Q: What surface does the binder cover on this putative acyl-CoA dehydrogenase from Pseudomonadota?

The target: MDFQLNEEQSMLQNSVRRFMEDNCAFDKRASVVDKGSFDSGHWQQLADLGLLGLTVPEEFGGMNCTAVESALVMEEIGRVLCVEPYWAVAVLAAQTLVATRDAKAAPLLQALCLGEVLPVLAHEEAEARGNTALVQTRATAIDGDRWHLNGEKVAVVAGNVAELLIVSARTSGNHDSEQGISLFLVDPKAPGVERRDVRLIDNRWASHLYLRNVEVSQKNLLGVAGLGLAALRHGIEQATAALCAEAVGVMERSLWITRDYLKIRKQFGQLLGDFQSLQHRMSEMLIELELSRGMLHYALSSLDKGPAERARALSAAKAHIGKSGHFVCGQAIQLHGGIGVTEEYVIGHYFKRMTLINSALGSSMHHFEQLAAQERSAVA

The starting binder: MKEYVKIILERIKERGITKEEYEKILKQKYGDFFSDEEIEKIVDKIFDEEYIEKYVKSYSNFEF

The two are predicted to dock like this:
């Protein structure tokens, strides 16, 4: 991203970088993370800077920027291992709401941009394994305008702090039919909603949700019943690009930390091995980072293209960047030796973040299989 | 696999910079750790279709 930013994009990147460096002290966040939350003051500062509504249309109080600007924010989040749930709320939830094109989303988007509400998407199910159209959570009609929701959601990032849930549920069709998925606004404290919170290895939080006869009505329905998949796909595609950008930030910072460590050790004659061989391993890490920047650019440039090109570009980027990030962050630990495996030193935490980025919204393996499936269909 | 290699190479080229411009940027950014010769070798690999193809093939058995 750094090589061809215009003046406004460079100013955004520098402002976000300063904010993150000033406010994301690695040693000081443990107490907030242990309590299952993040610093609400930092969240409000992100809102005041316009960053929560960065890609939200101006009619809802947003900045109407593109995924390129969102990626700049995400790279800086990755550089400091920010724990605020930005991609889950300000990208995934926000863009899903925008894509519903429902007037009921307008006050939610306005409140989100001001930092006043935390909407969270509850879509993922254990059986789906990356298939966005596989929704087993069922909306069973009670009468003409009401349903009961029954099902389970997994890995709901920021579910523990959600003030409103956007729940995918099947109103018609088979479990994996592309038509028949609906999106409902659900109060997380509503009768029948049970939540189990899990601390992730990167010090963020997620939830498993159980929905037992949760009553919703037409007032809770976003968009047209049965036609919710398009909005889901849009939000997930935007968030997939955001995660790719976070991974690039994680890789870049891991490389810089390792470079500085090795330079200091060389200056004091304390290298763990031959310096030339250590430089060779560092050059492999730099190659991976630079290839990953190319793939991030590909993903971002695809977002205004047709559905097939977007799916191909996003899967290629997520698959490549997931493998590259695992390699770069793993090498960074190895090059630090004993200190690299300690909880007190930051380098191991970059690997943990990269592991979760790779599992979110499809692993490298999932995306390689998507590419292979596209290749087979194109030949046939 | 060949299609995935083409995607990588095309997207590096779509960044709109020449190999020489890329070398200059990386020398400025990483020159305090890598020599000019090392940077040149890194960029040579990034622009080398055979290297990228071999690199992609090594992923065929990758596990997370």
């Amino acid at each position: 991203m750094d090589f061809q930013l215009n003046e406004e994009q460079s100013m955004l990147q520098n402002s976000v970088r300063r904010f993150m460096e000033d406010n994301c002290a690695f040693d000081k966040r443990a107490s907030v993370v242990d309590k299952g939350s993040f610093d609400s003051g930092h969240w409000q500062q992100l809102a005041d800077l316009g960053l929560l509504g960065l890609t939200v249309p101006e009619e809802f109080g947003g900045m109407n920027c593109t995924a390129v600007e969102s990626a700049l924010v995400m790279e800086e989040i990755g550089r400091v291992l920010c724990v605020e749930p930005y991609w889950a709320v300000a990208v995934l939830a926000a863009q899903t709401l925008v894509a519903t094109r429902d007037a009921k989303a307008a006050p939610l988007l306005q409140a989100l941009c001001l930092g006043e509400v935390l909407p969270v998407l509850a879509h993922e199910e254990a059986e789906a394994r990356g298939n966005t159209a596989l929704v087993q959570t069922r909306a069973t009609a009670i009468d003409g305008d009401r349903w009961h929701l029954n099902g389970e959601k997994v890995a709901v990032v920021a579910g523990n702090v959600a003030e409103l849930l956007i729940v995918s549920a099947r109103t018609s069709g088979n479990h994996d039919s592309e038509q028949g998925i609906s999106l409902f606004l659900v109060d997380p404290k509503a009768p029948g909603v049970e939540r189990r919170d899990v601390r992730l290895i990167d010090n963020r939080w997620a939830s498993h949700l159980y929905l037992r006869n949760v009553e919703v009505s037409q007032k809770n329905l976003l968009g047209v019943a049965g036609l919710g998949l398009a909005a889901l796909r849009h939000g997930i595609e935007q968030a997939t690009a955001a995660l790719c950008a976070e991974a690039v930030g994680v890789m870049e910072r891991s490389l810089w930390i390792t470079r500085d460590y090795l330079k200091i050790r060389k200056q004091f004659g304390q290298l763990l091995g031959d310096f030339q061989s250590l430089q060779h391993r560092m050059s492999e890490m730099l190659i991976e980072l630079e290839l990953s920047r190319g793939m991030l650019h590909y993903a971002l440039s695809s977002l205004d293209k047709g559905p097939a090109e977007r799916a191909r570009a996003l899967s290629a980027a997520k698959a490549h960047i997931g493998k590259s990030g695992h390699f770069v962050c793993g090498q960074a630990i190895q090059l630090h030796g004993g200190i690299g495996v300690t909880e007190e030193y930051v380098i191991g935490h970059y690997f943990k973040r990269m592991t979760l980025i790779n599992s979110a919204l499809g692993s490298s393996m999932h995306h390689f299989e998507q590419l292979a499936a596209q290749e087979r269909s194109a030949v046939a | 696999m060949k299609e995935y290699v083409k995607i990588i190479l095309e997207r590096i080229k779509e960044r709109g910079i020449t190999k020489e411009e890329y070398e200059k940027i990386l020398k400025q950014k990483y020159g305090d750790f890598f020599s000019d010769e090392e940077i040149e070798k890194i960029v040579d690999k990034i622009f080398d279709e055979e290297y990228i193809e071999k690199y992609v093939k090594s992923y065929s058995n990758f596990e997370f």

A: It covers a mostly helical face, where leucines, methionines and aromatic rings lie among charged side chains, plus a loop near the target's N-terminus. All structures and binding effects described here are computed, and none is measured.

Q: What comes of tyrosine in place of the binder's Leu26, glutamate in place of Asp32 and arginine in place of Tyr55?

A: Predicted affinity decreases, and no reliable binding mode emerges. In the parent sequence, Leu26 rests against the target's Glu290, Asp32 pairs with its Arg259 and Lys263, and Tyr55 hydrogen-bonds to its Glu288 while covering Leu291. Losing that ring may matter, but the replacements cannot be judged separately.

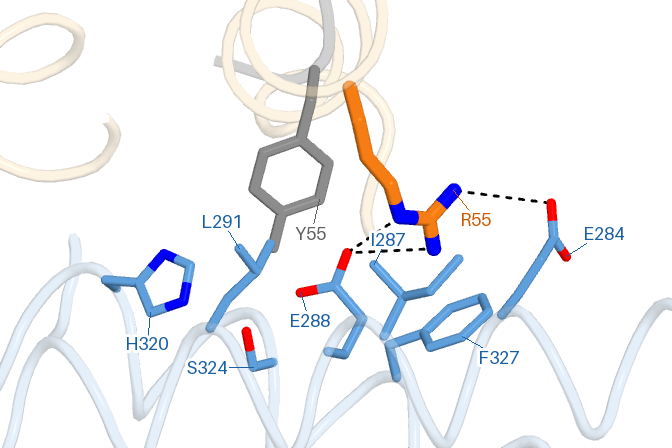
Arginine (orange) in place of Tyr55 (gray), with target residues in blue, including Glu288 and Leu291. Dashes in these pictures mark polar contacts in a single prediction; the description keeps to bonds found in a majority of the models.

Q: And glutamate in place of Asp32, with tyrosine in place of both Phe62 and Phe64?

A: These are predicted to be tolerated, without gain, so the parent sequence stays. Glu32 only grazes the target's Arg259 and Lys263. Both phenylalanines lean on the target's Lys323, whereas Tyr62 hardly reaches it and Tyr64 has no stable contact. The original contacts may contribute little.

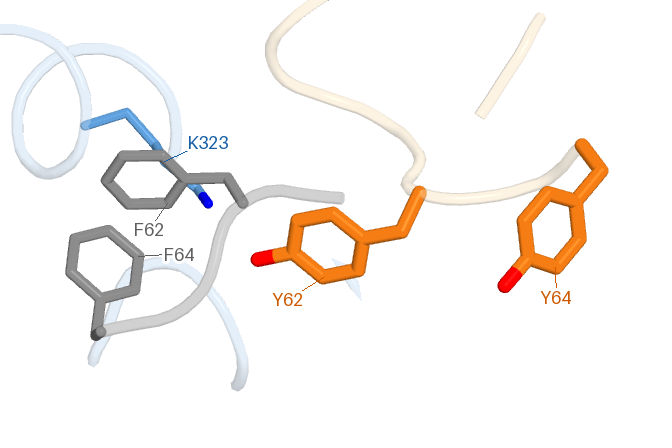
Tyrosines in place of Phe62 and Phe64 near the target's Lys323, with the old binder overlaid on the new pose.

Q: How does leucine in place of Ile7 fare?

A: The score is essentially unchanged, and isoleucine stays. It touches the target's Tyr298, Arg312 and Ala316, while leucine keeps only Tyr298. Hydrophobic contact with that ring may suffice.

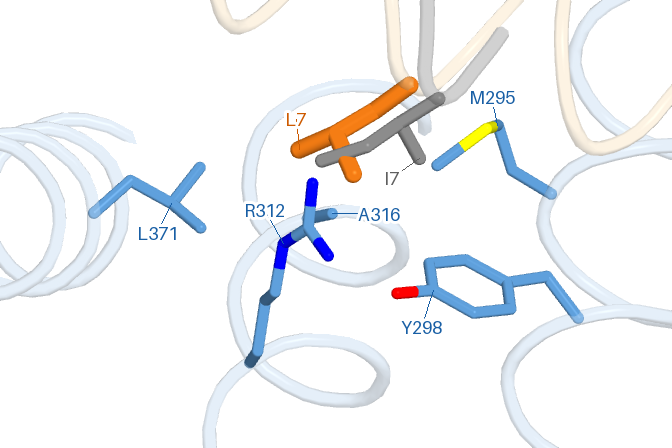
Leucine in place of Ile7, near the target's Tyr298, Arg312 and Ala316.

Q: What about arginine in place of Glu3, asparagine in place of Arg15 and lysine in place of Asp32?

A: This variant is expected to hurt. Glu3 and Asp32 form salt bridges with the target's Arg312 and Arg259, respectively, and reversing their charges plausibly trades attraction for repulsion. Asn15 also gives up the target's Phe3 for a hydrogen bond to its His297.

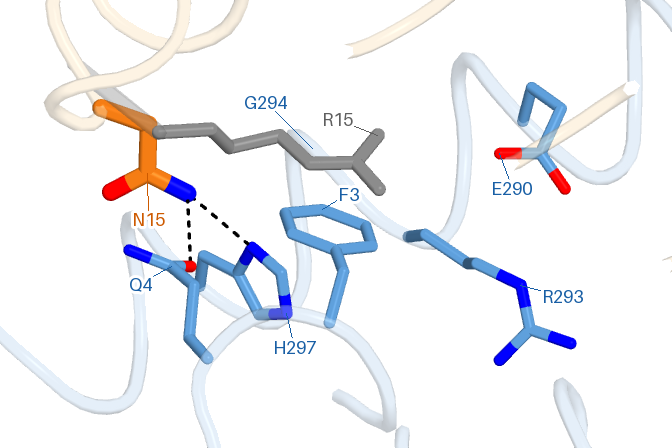
Asparagine in place of Arg15, near the target's Phe3 and His297.

Q: Suppose the binder has glutamine in place of Glu3, lysine in place of Leu26 and serine in place of Lys45?

A: That is predicted to be severely damaging, leaving no trustworthy pose. Glutamine cannot form a salt bridge with the target's Arg312, lysine puts charge where leucine meets its Glu290, and serine is probably too short to reach its Ile287. Any of these could contribute.

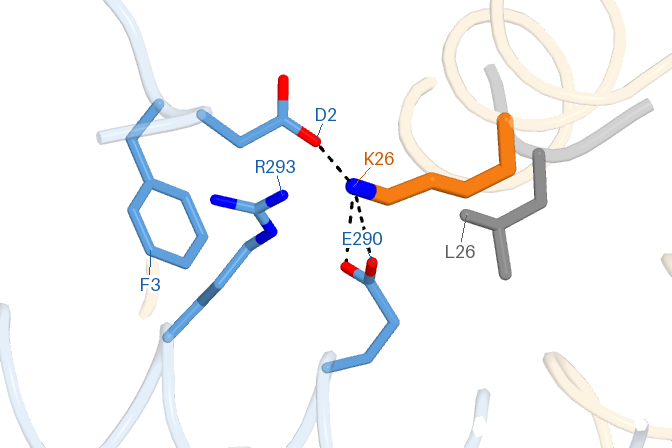
Lysine in place of Leu26, near the target's Glu290 and Arg293.

Q: What happens with asparagine in place of Asp32, histidine in place of Phe34 and glutamine in place of Lys45?

A: Predicted affinity decreases sharply, and the binder's placement becomes uncertain. Phe34 lies against the target's Met282, Ser283 and Leu286, a largely nonpolar patch that may suit histidine poorly. However, Asp32's charge disappears too, as does the lysine touching the target's Ile287.

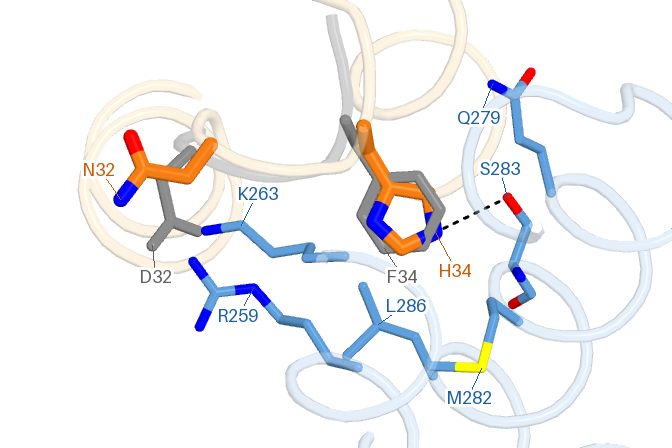
Histidine in place of Phe34 and asparagine in place of Asp32, near the target's Arg259, Met282 and Leu286.

Q: And glutamate in place of Asp32 alone?

A: It is predicted to be tolerated, but is not adopted. The longer acid keeps the salt bridges to the target's Arg259 and Lys263, which may explain the even result.

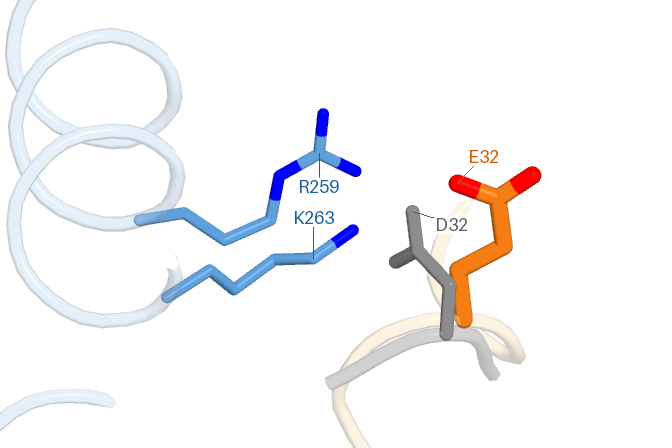
Glutamate in place of Asp32, beside the target's Arg259 and Lys263.

Q: What of lysine in place of Ser58, methionine in place of Tyr59 and glutamine in place of Phe62?

A: The combination is predicted to be advantageous and becomes the parent sequence. Met59 gives up tyrosine's hydrogen bonds to the target's Glu288 and Ser324, but keeps its hold on Lys323 and adds His320. Gln62 just brushes that lysine, and position 58 makes no lasting contact either way. Flexible methionine may fit better, though its effect is not isolated.

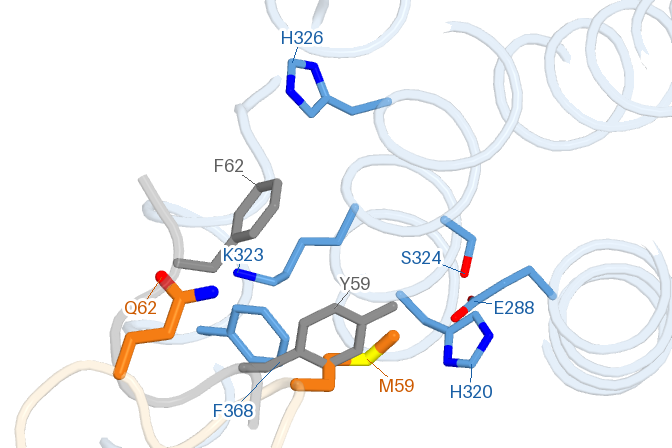
Methionine in place of Tyr59 and glutamine in place of Phe62, near the target's His320 and Lys323.

Q: On this parent sequence, how does glutamate in place of Asp32 do?

A: It is inferior by the score, so aspartate stays. Glu32 pairs with the target's Lys263 but loses Arg259, and contacts shift elsewhere. The longer side chain's fit seems to depend on the surrounding pose.

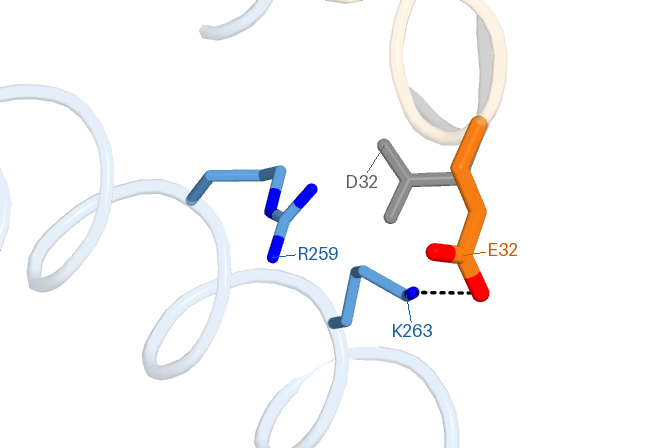
Glutamate in place of Asp32, with the target's Arg259 and Lys263.

Q: What does serine in place of Arg11 do?

A: It is predicted to boost binding and is carried forward. Here arginine rests only on the target's Gly294, whereas serine also meets Met295 and Tyr298. The binder's Ile7 gains the target's Arg312 and Ala316, suggesting that a small side chain lets the first helix settle closer.

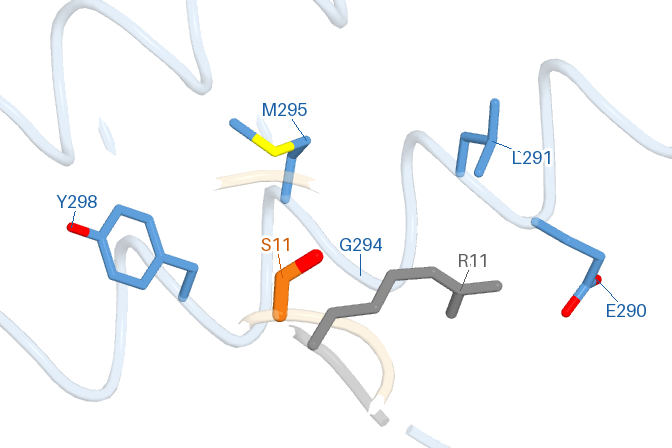
Serine in place of Arg11, near the target's Gly294, Met295 and Tyr298.

Q: And isoleucine in place of Phe33?

A: Predicted affinity increases, and the parent sequence takes this replacement. Phenylalanine reaches toward the target's Leu262, Phe275 and Met282. Isoleucine turns to Leu255 and Trp256, keeping contact with Arg259 and the backbone hydrogen bond to Gln279. The binder's Tyr30 gains a hydrogen bond to the target's Glu252, so the compact side chain may seat this helix better.

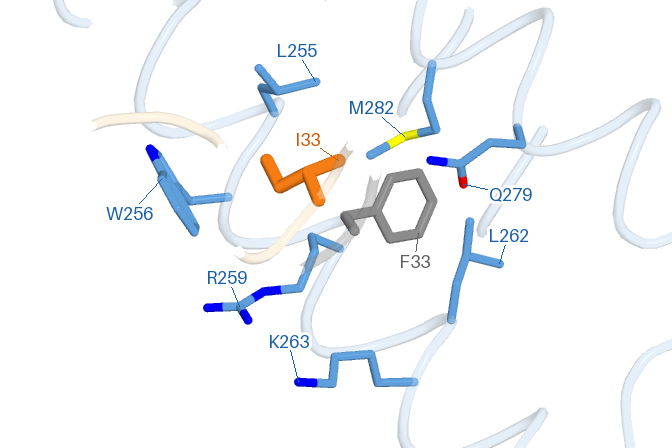
Isoleucine in place of Phe33, near the target's Leu255, Trp256 and Arg259.

Q: How about lysine in place of Ser11, methionine in place of Tyr30 and glutamate in place of Ile42?

A: These are predicted to diminish binding greatly, with no credible complex, and are dropped. Lysine returns bulk to position 11, and methionine lacks the hydroxyl that bonds to the target's Glu252. Glutamate brings charge where Ile42 meets the target's Leu286 and Ile287. Each is a plausible cause.

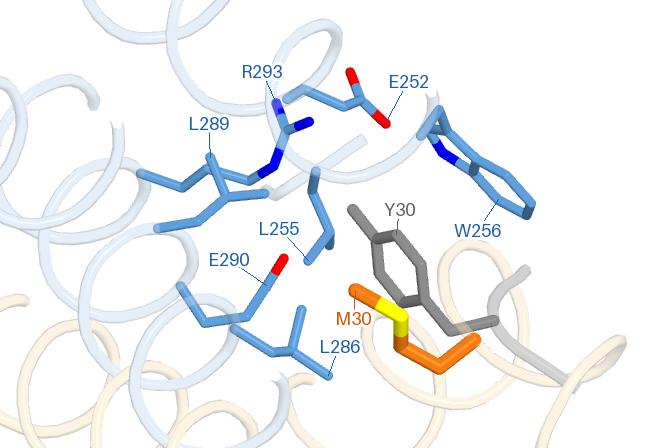
Methionine in place of Tyr30, overlaid on the parent's pose near the target's Glu252, Leu255 and Trp256.

Q: What follows from leucine in place of Ile8, serine in place of Glu14 and glutamate in place of Asp32?

A: Together they are expected to help, and all are kept. Leu8 nestles against the target's Leu291 and Met295, which isoleucine only skims. Ser14 loses glutamate's hydrogen bond to the target's Ser301. Glu32 retains aspartate's contacts with the target's Trp256 and Arg259, adding a backbone hydrogen bond to the latter. Closer hydrophobic packing may help, but the credit cannot be divided.

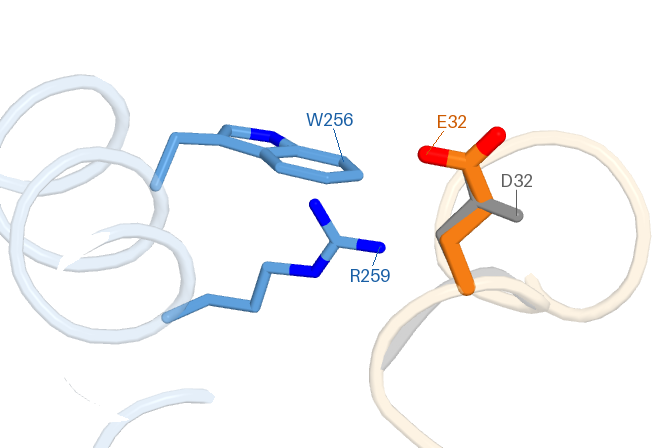
Glutamate in place of Asp32, beside the target's Trp256 and Arg259.

Q: Which design is best overall?

A: That last variant, predicted to bind far better than the start, with a confidently modelled interface: MKEYVKILLESIKSRGITKEEYEKILKQKYGEIFSDEEIEKIVDKIFDEEYIEKYVKKMSNQEF

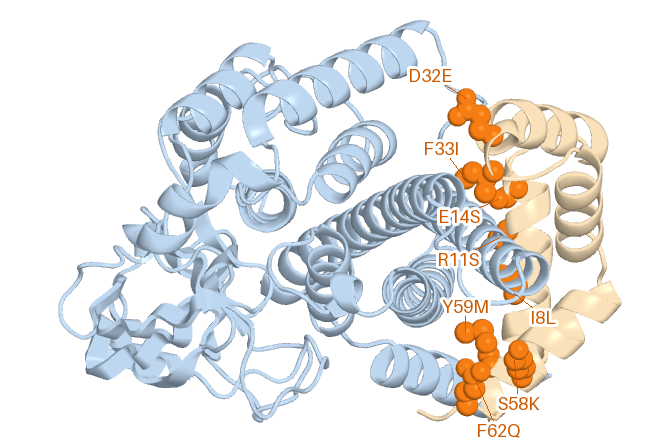
The final complex, with the target pale blue, the binder pale orange and side chains differing from the start as orange spheres.

Q: What does this target want from a binder?

A: The predictions favor hydrophobic side chains at binder positions 4, 7 and 8, over the target's Leu291, Met295, Tyr298 and His320. They favor a small residue at 11, facing the target's Gly294, and isoleucine over phenylalanine at 33, the only gains traced to single replacements.

The modelled interface also rests on Phe34 and Ile42 around the target's Leu286, Met59 by its Lys323, and Tyr22, Tyr30 and Tyr55 bonding to its glutamates. Acids at 3 and 32 complement its Arg312 and Arg259, with the preferred length at 32 depending on context. The predictions argue against reversing those charges, or putting polar or charged side chains at 26, 34 and 42, though these warnings come from combined replacements.